Substitutions in a minibinder against a MIP18 family-like protein

Our starting design was a helical minibinder of 83 residues, set against a MIP18 family-like domain-containing protein from Rhizobiaceae.

Target sequence: MPQLEPGSVQQTEAIHKALEIVIDPELGRSIVDIGLIYAIRSDIDGNVVVTMTTTAPGCPATSFLVEAVRNCVADLESIGTVEVNLTYDPPWTPERMAS

Starting design: SLSKFEQARLIFENALEAVRKGKLSVKMLAMVMEFAGEQLEESSPEELEELIRLIEEGAKDLDEDHRRVFEDFKRFIEELRNR

Co-folded model of the target and the binder:
Amino acid sequence: MPQLEPGSVQQTEAIHKALEIVIDPELGRSIVDIGLIYAIRSDIDGNVVVTMTTTAPGCPATSFLVEAVRNCVADLESIGTVEVNLTYDPPWTPERMAS
Amino acid sequence: SLSKFEQARLIFENALEAVRKGKLSVKMLAMVMEFAGEQLEESSPEELEELIRLIEEGAKDLDEDHRRVFEDFKRFIEELRNR
């Protein structure tokens, strides 16, 4: 299989846009707007890696958010596999929110 | 921080707004409402009655498929209330 490299800008932009519907239940805002999505990578076969965080480690909503992201991306056209990489490095801060 | 009931209510209100904007699929709505329902386990009967009213008022004008998800959520809440 090819190495995971950036796919088209159009595909990664579509993934980022689609993730706007995923809401963080603690803050009541889109996970995109509050800056929980650190990176999106895709390859030419549509295999996707989303790197994300949550507002705090150990939040009860963590597994819900990871699963919601995975399902949201998997529902898009031309998607192969979806991997969600949860990280707290760097830790999230409120400065990541869209103004 | 928000209580479990307040989290569930916020999830419902945001999901309803997203559905009205055409931004939330039926599949995603079902996942979101299932998570909201998990937060309601220890809610008081008064809180559950309030949420039932909000669902009835907010979901009445939606398309059938999205409305069915909210009706299933309401039915779950009615079952919790009756325990």
């Amino acid at each position: 299989m090819p190495q995971l490299e950036p796919g088209s800008v159009q595909q990664t932009e579509a993934i980022h846009k689609a993730l706007e519907i995923v809401i963080d239940p603690e803050l009541g805002r889109s996970i995109v707007d509050i800056g929980l999505i650190y990176a999106i990578r895709s390859d030419i076969d549509g295999n996707v890696v989303v790197t994300m965080t949550t507002t705090a480690p150990g939040c009860p909503a963590t597994s819900f958010l990871v699963e919601a992201v995975r399902n949201c991306v998997a529902d898009l056209e031309s998607i192969g596999t979806v991997e969600v990489n949860l990280t707290y490095d760097p830790p999230w801060t409120p400065e990541r929110m869209a103004s | 921080s928000l209580s479990k009931f307040e989290q569930a209510r916020l999830i419902f209100e945001n999901a309803l707004e997203a559905v009205r904007k055409g931004k939330l699929s039926v599949k995603m709505l079902a996942m979101v409402m299932e998570f909201a329902g998990e937060q309601l386990e220890e809610s008081s009967p008064e809180e559950l009655e309030e949420l039932i009213r909000l669902i009835e008022e907010g979901a009445k004008d939606l398309d059938e498929d999205h409305r069915r998800v909210f009706e299933d959520f309401k039915r779950f809440i009615e079952e919790l209330r009756n325990r």

The binder's first helix laid L10, I11 and N14 against target loop residues G28, P25 and I23, respectively, and its L24 rested on target I21. Its second helix brought M28, M31, V32 and F35 against a helical stretch of the target from A61 to C72, while its K27 formed a salt bridge with target D75. All structures and binding outcomes here were computed, and none was measured in an experiment.

1. We begin with V32E and K74R, which together brought a predicted loss of affinity relative to the starting design. Binder V32 had packed on target F64, whereas K74 had no steady contact. The candidate could not be placed on the target with confidence. A charge beside an aromatic ring is the likelier culprit, though the pair was not separated.

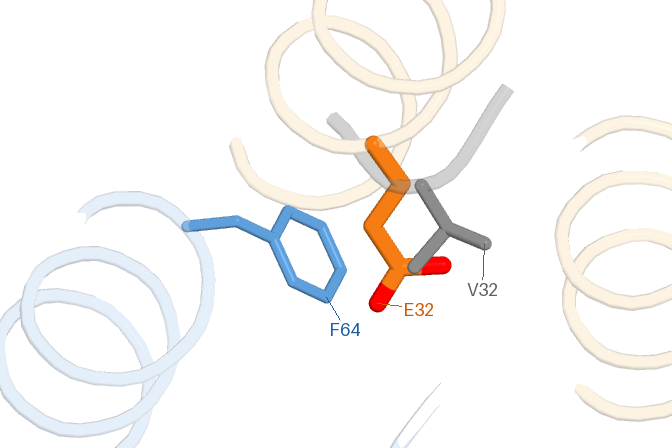
V32E beside target F64, with the old side chain in gray, the new one in orange and the target's residues in blue. Only one of the repeated predictions is pictured each time, with dashes for its possible hydrogen bonds; the description keeps to bonds found in a majority of the models.

2. Next came V32Y, and the binder was predicted to outperform the starting design. Tyrosine kept the contact with target F64, although binder L24 left target I21. A broad ring plausibly covered the phenylalanine better than valine had. This became the working design.

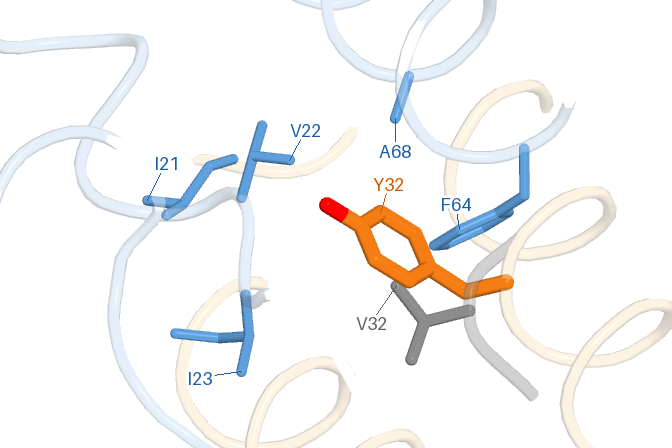
V32Y among target I21, V22, I23, F64 and A68.

3. Swapping in Q7G left the binder about equally good in the prediction. The glutamine, in the first helix, had lain against target P25, and glycine made no steady contact. That packing apparently mattered little at this stage. The working design kept Q7.

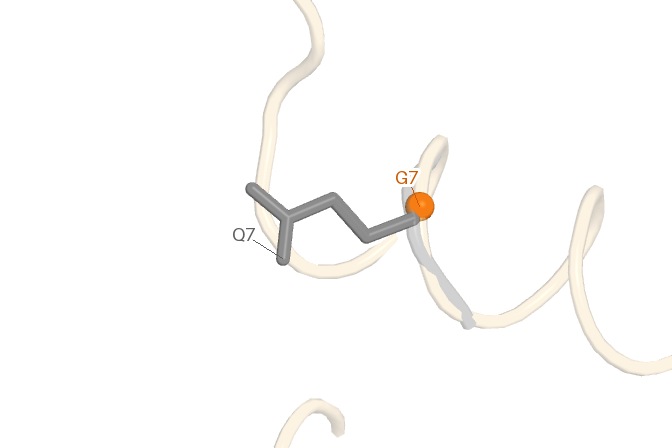
Q7G, with the old binder laid onto the new pose and no target residue near enough to be drawn.

4. Compared with the working design, the candidate carrying M28Y showed lower predicted affinity. Methionine had fitted against target A68, N71 and C72. Tyrosine lost A68, and hydrogen bonds from binder S25 to target D75 and binder K27 to target N71 disappeared. The rigid ring probably could not settle where a flexible chain had, so M28 stayed.

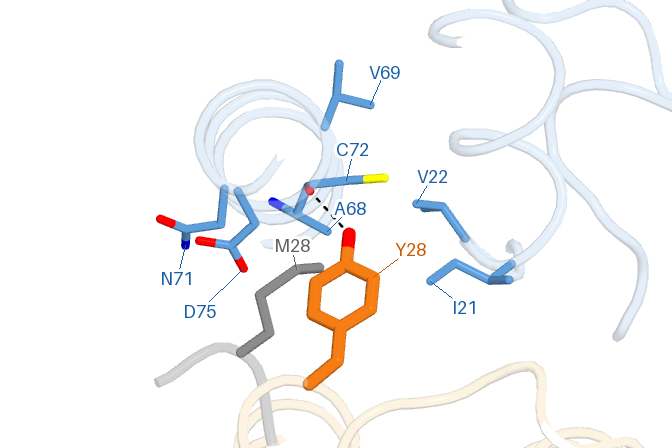
M28Y with target residues including A68, N71, C72 and D75.

5. With L10V, the binder was predicted to outperform the working design by a wide margin. Leucine had touched target I23 and G28, and valine kept only G28. Elsewhere, however, binder I11 reached target F64, binder K23 met target I21, and binder Y32 formed a hydrogen bond to the backbone of that same I21. The shorter side chain may have let the helices seat more closely. V10 was carried forward.

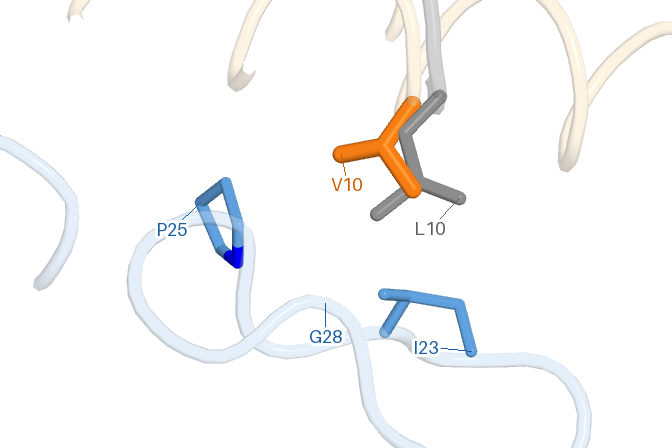
L10V facing target I23, P25 and G28.

6. Introducing M31H and Y32V left a far weaker binder in the model. Methionine had spanned target E67, A68 and N71, while histidine only grazed F64 and N71. Valine still packed on target F64 but had no hydroxyl to offer the I21 backbone. Binder Q7, I11 and K27 also lost contacts. Either substitution could have contributed, and neither was kept.

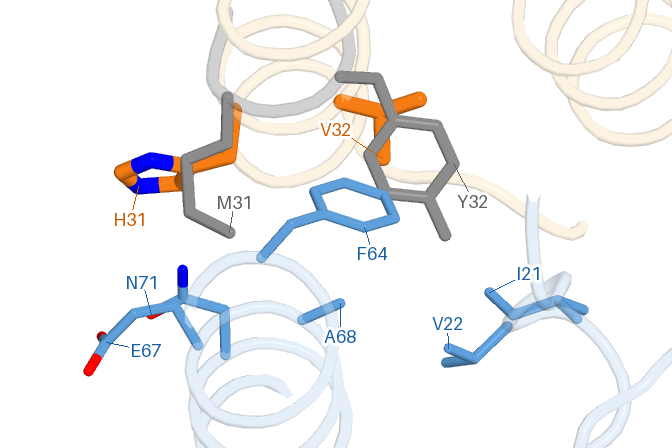
M31H and Y32V near target I21, F64, E67, A68 and N71.

7. Against the working design, Q39R showed a loss of predicted affinity. This glutamine, farther along the second helix, had no steady partner, and arginine merely brushed target P60. The contacts do not explain the decline. Q39 remained.

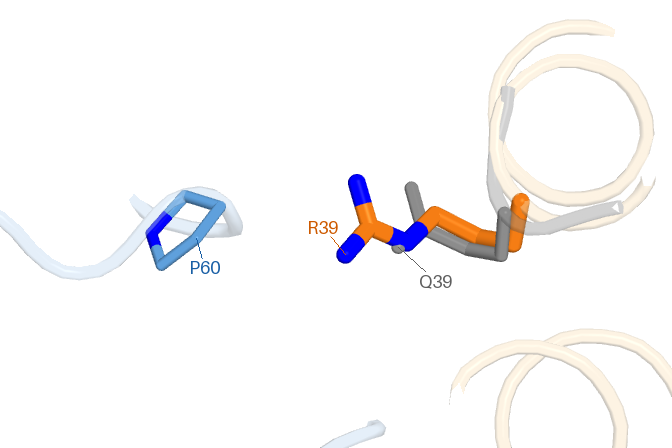
Q39R near target P60.

8. The candidate with V10T and M31R was predicted to underperform the working design badly. Threonine still sat on target G28, but arginine held only N71, giving up E67 and A68. Binder I11 left target F64, and binder K27 lost its hydrogen bond to target N71. Both substitutions put polar groups where nonpolar ones had packed, so either might be responsible. Both were discarded.

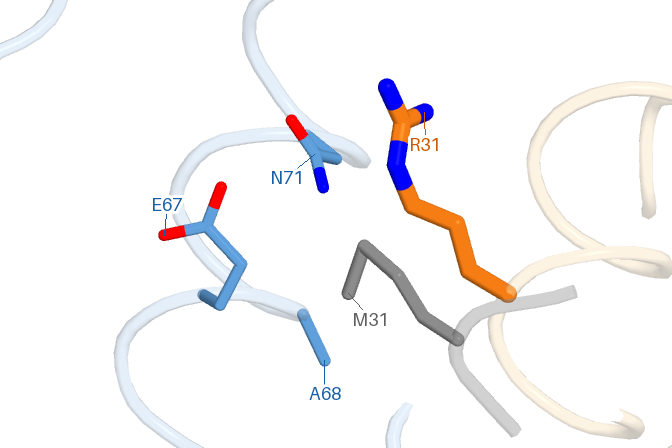
M31R opposite target E67, A68 and N71.

9. Putting in N14D and Y32N made for a much weaker predicted binder. Binder N14 had rested on target I23, and Y32 had engaged target F64 and the I21 backbone. No reliable pose emerged. A new charge beside isoleucine and the missing ring were both plausible causes, and the working design stood.

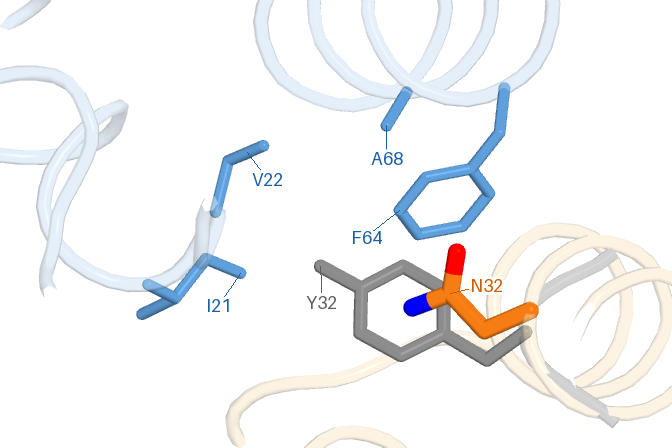
Y32N near target I21, V22, F64 and A68, with the variant laid onto the earlier design's pose.

10. Relative to the working design, S1Q with F35L showed a large drop in computed affinity. Serine had skimmed target E26, and glutamine found no steady partner. Phenylalanine had bridged target P25, A61 and F64, but leucine missed A61. Binder N14 and Y32 gained hydrogen bonds to the backbone of target G28 and I23, respectively, yet binder L2, I11 and S25 lost contacts. I suspect the smaller side chain at 35, though it was not tried alone. Neither substitution was kept.

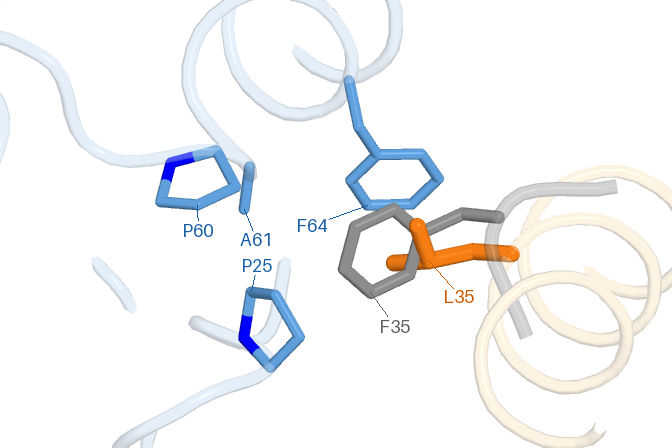
F35L among target P25, P60, A61 and F64.

11. We then came to L2I, predicted to fall far short of the working design. Near the binder's N-terminus, leucine had packed on target E26 and shared a backbone-to-backbone hydrogen bond with it. Isoleucine lost that bond and only grazed target P25, E26 and G28, while binder K23 left target I21. Branching next to the backbone may have disturbed the pairing, which suggests that shape mattered as well as hydrophobicity. L2 stayed.

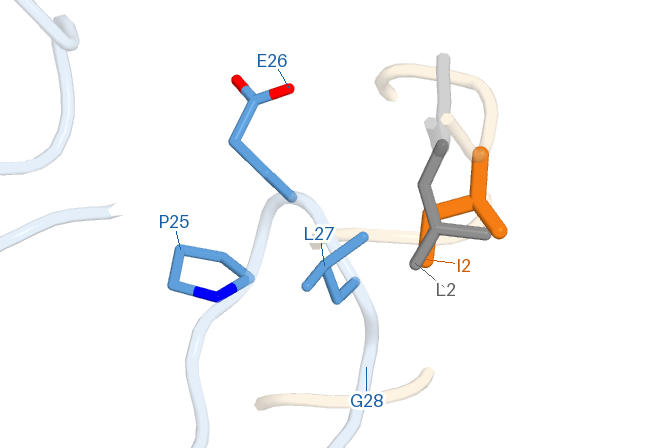
L2I alongside target P25, E26, L27 and G28.

12. Swapping in M31L gave a stronger predicted binder. Leucine packed on target N71 but, in this pose, not on methionine's other partners, E67 and A68. Binder K27 added packing on target N71. The contacts hardly explain the gain, though leucine stays nonpolar and has less flexibility to lose on binding. L31 joined the working design.

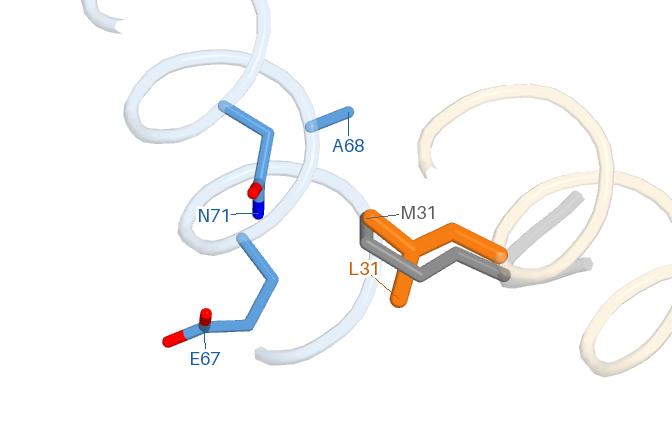
M31L opposite target E67, A68 and N71.

13. In comparison with the working design, the candidate carrying I11L and K23E gained predicted affinity. Binder L11 touched target I23, P25 and F64, just as isoleucine had. In the binder's loop, E23 made only slight contact with target I21, where lysine had packed. Leucine may have fitted the nonpolar patch better, but the credit cannot be divided. Both substitutions were carried forward.

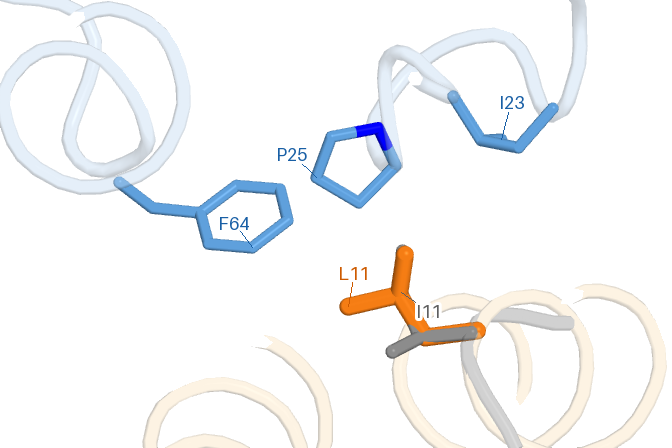
I11L against target I23, P25 and F64.

14. With Q7F, the binder was predicted to do far worse than the working design. Glutamine had by now been packing on target P25 and E26, and phenylalanine kept only P25. Binder L31 picked up target A68, but binder L2 lost its backbone hydrogen bond to target E26 and its packing on E26 and L27. The ring seemingly crowded out the N-terminus, and it was not adopted.

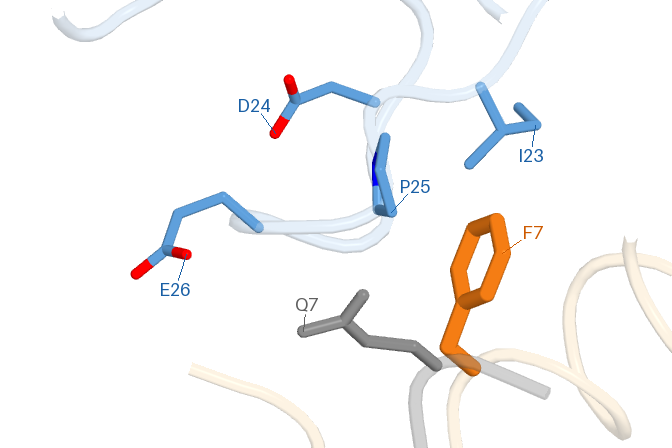
Q7F beside target I23, D24, P25 and E26.

15. Introducing Q7H left the binder much weaker in the model. Histidine preserved the contacts with target P25 and E26. Even so, binder S1 left target E26, and binder L2 lost both its backbone bond and its packing on target L27. Since glycine had been tolerated earlier, ring bulk seems a better explanation than the loss of glutamine itself. Q7 stayed.

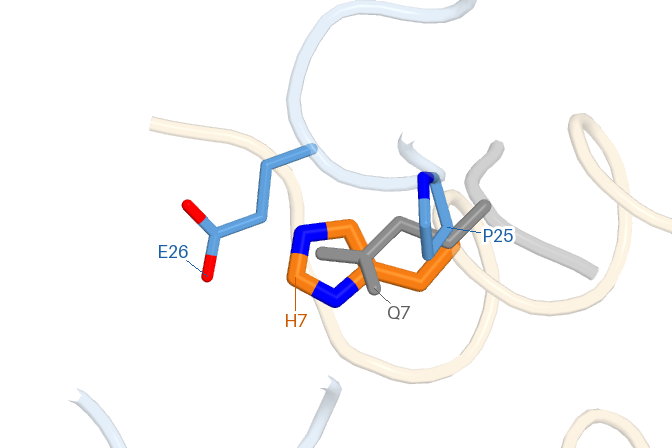
Q7H beside target P25 and E26.

16. Compared with the working design, Y32K showed a steep loss of predicted affinity. The tyrosine had packed on target F64 and bonded to the I21 backbone, and with lysine there was no trustworthy pose. This substitution came alone, supporting the inference that the site needs a nonpolar surface and tolerates charge poorly. Y32 was retained.

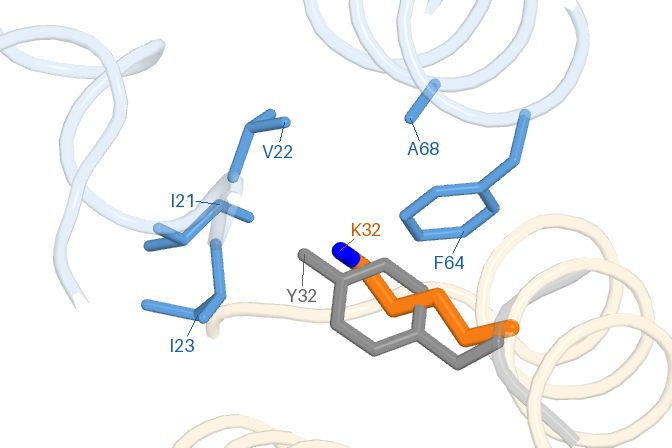
Y32K near target I21, V22, I23, F64 and A68, with the variant laid onto the earlier design's pose.

17. The candidate with K27I was predicted to perform much like the working design. Lysine had packed on target N71 and hydrogen-bonded to it. Isoleucine made only a glancing contact there, while binder F35 reached target P60. Either the lysine's bond was worth little or the new packing offset it. The working design kept K27.

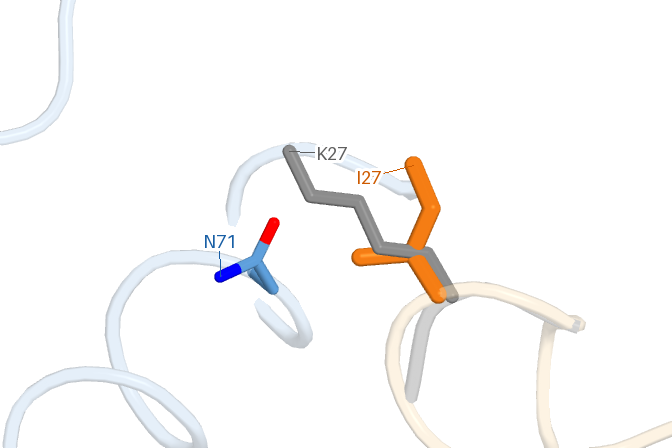
K27I next to target N71.

18. Swapping in L2N and L11Y produced a far weaker predicted binder. Asparagine only brushed target E26, giving up leucine's backbone bond and its packing on E26 and L27. Tyrosine kept target I23, P25 and F64 and added a hydrogen bond to the I23 backbone, but binder Q7 left target E26 and binder V10 left target G28. A loosened N-terminus, crowding at position 11, or both could account for this. Neither substitution was kept.

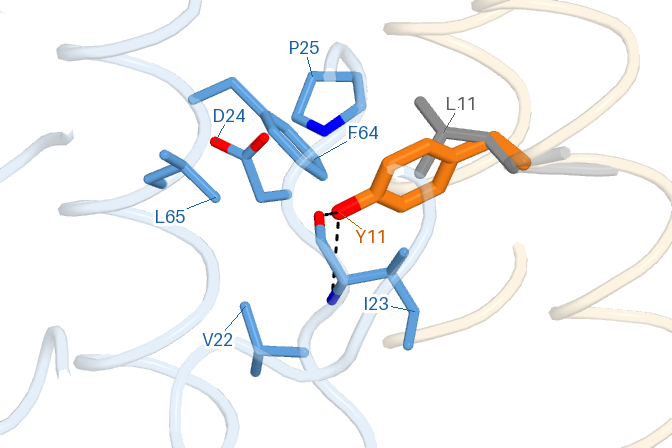
L11Y among target residues including I23, P25 and F64.

The best design overall was therefore candidate 13, carrying L10V, I11L, K23E, M31L and V32Y. It had a confidently modelled interface and was predicted to bind far better than the starting design.

Final design: SLSKFEQARVLFENALEAVRKGELSVKMLALYMEFAGEQLEESSPEELEELIRLIEEGAKDLDEDHRRVFEDFKRFIEELRNR

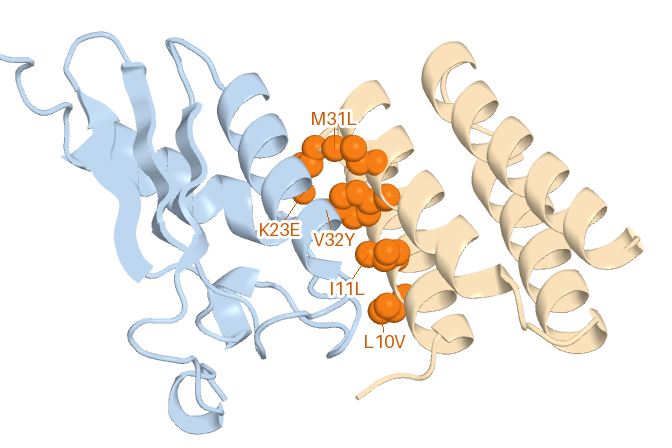
The whole final complex, with the target in pale blue, the binder in pale orange and the side chains that differ from the start as orange spheres.

So what does this target want? The predictions favor nonpolar cover for target I23, P25 and F64, supplied by binder L11, Y32 and F35. Tyrosine suited position 32, where it could also bond to the target's I21 backbone, while every candidate with a charged or small polar residue there lost a reliable pose. Along target E67 to C72, they favor flexible methionine at binder position 28 and leucine at 31. Tyrosine at 28 fared worse, as did the paired substitutions that put histidine or arginine at 31.

At the target loop from E26 to G28, the predictions favor compact valine at binder position 10 and leucine at 2, with its backbone paired to target E26. They argue against isoleucine at 2, rings at 7 and arginine at 39, while position 27 appeared more forgiving. Extra contacts alone did not ensure better predicted binding, and a substitution's effect on its neighbors often seemed to matter as much as what it touched itself.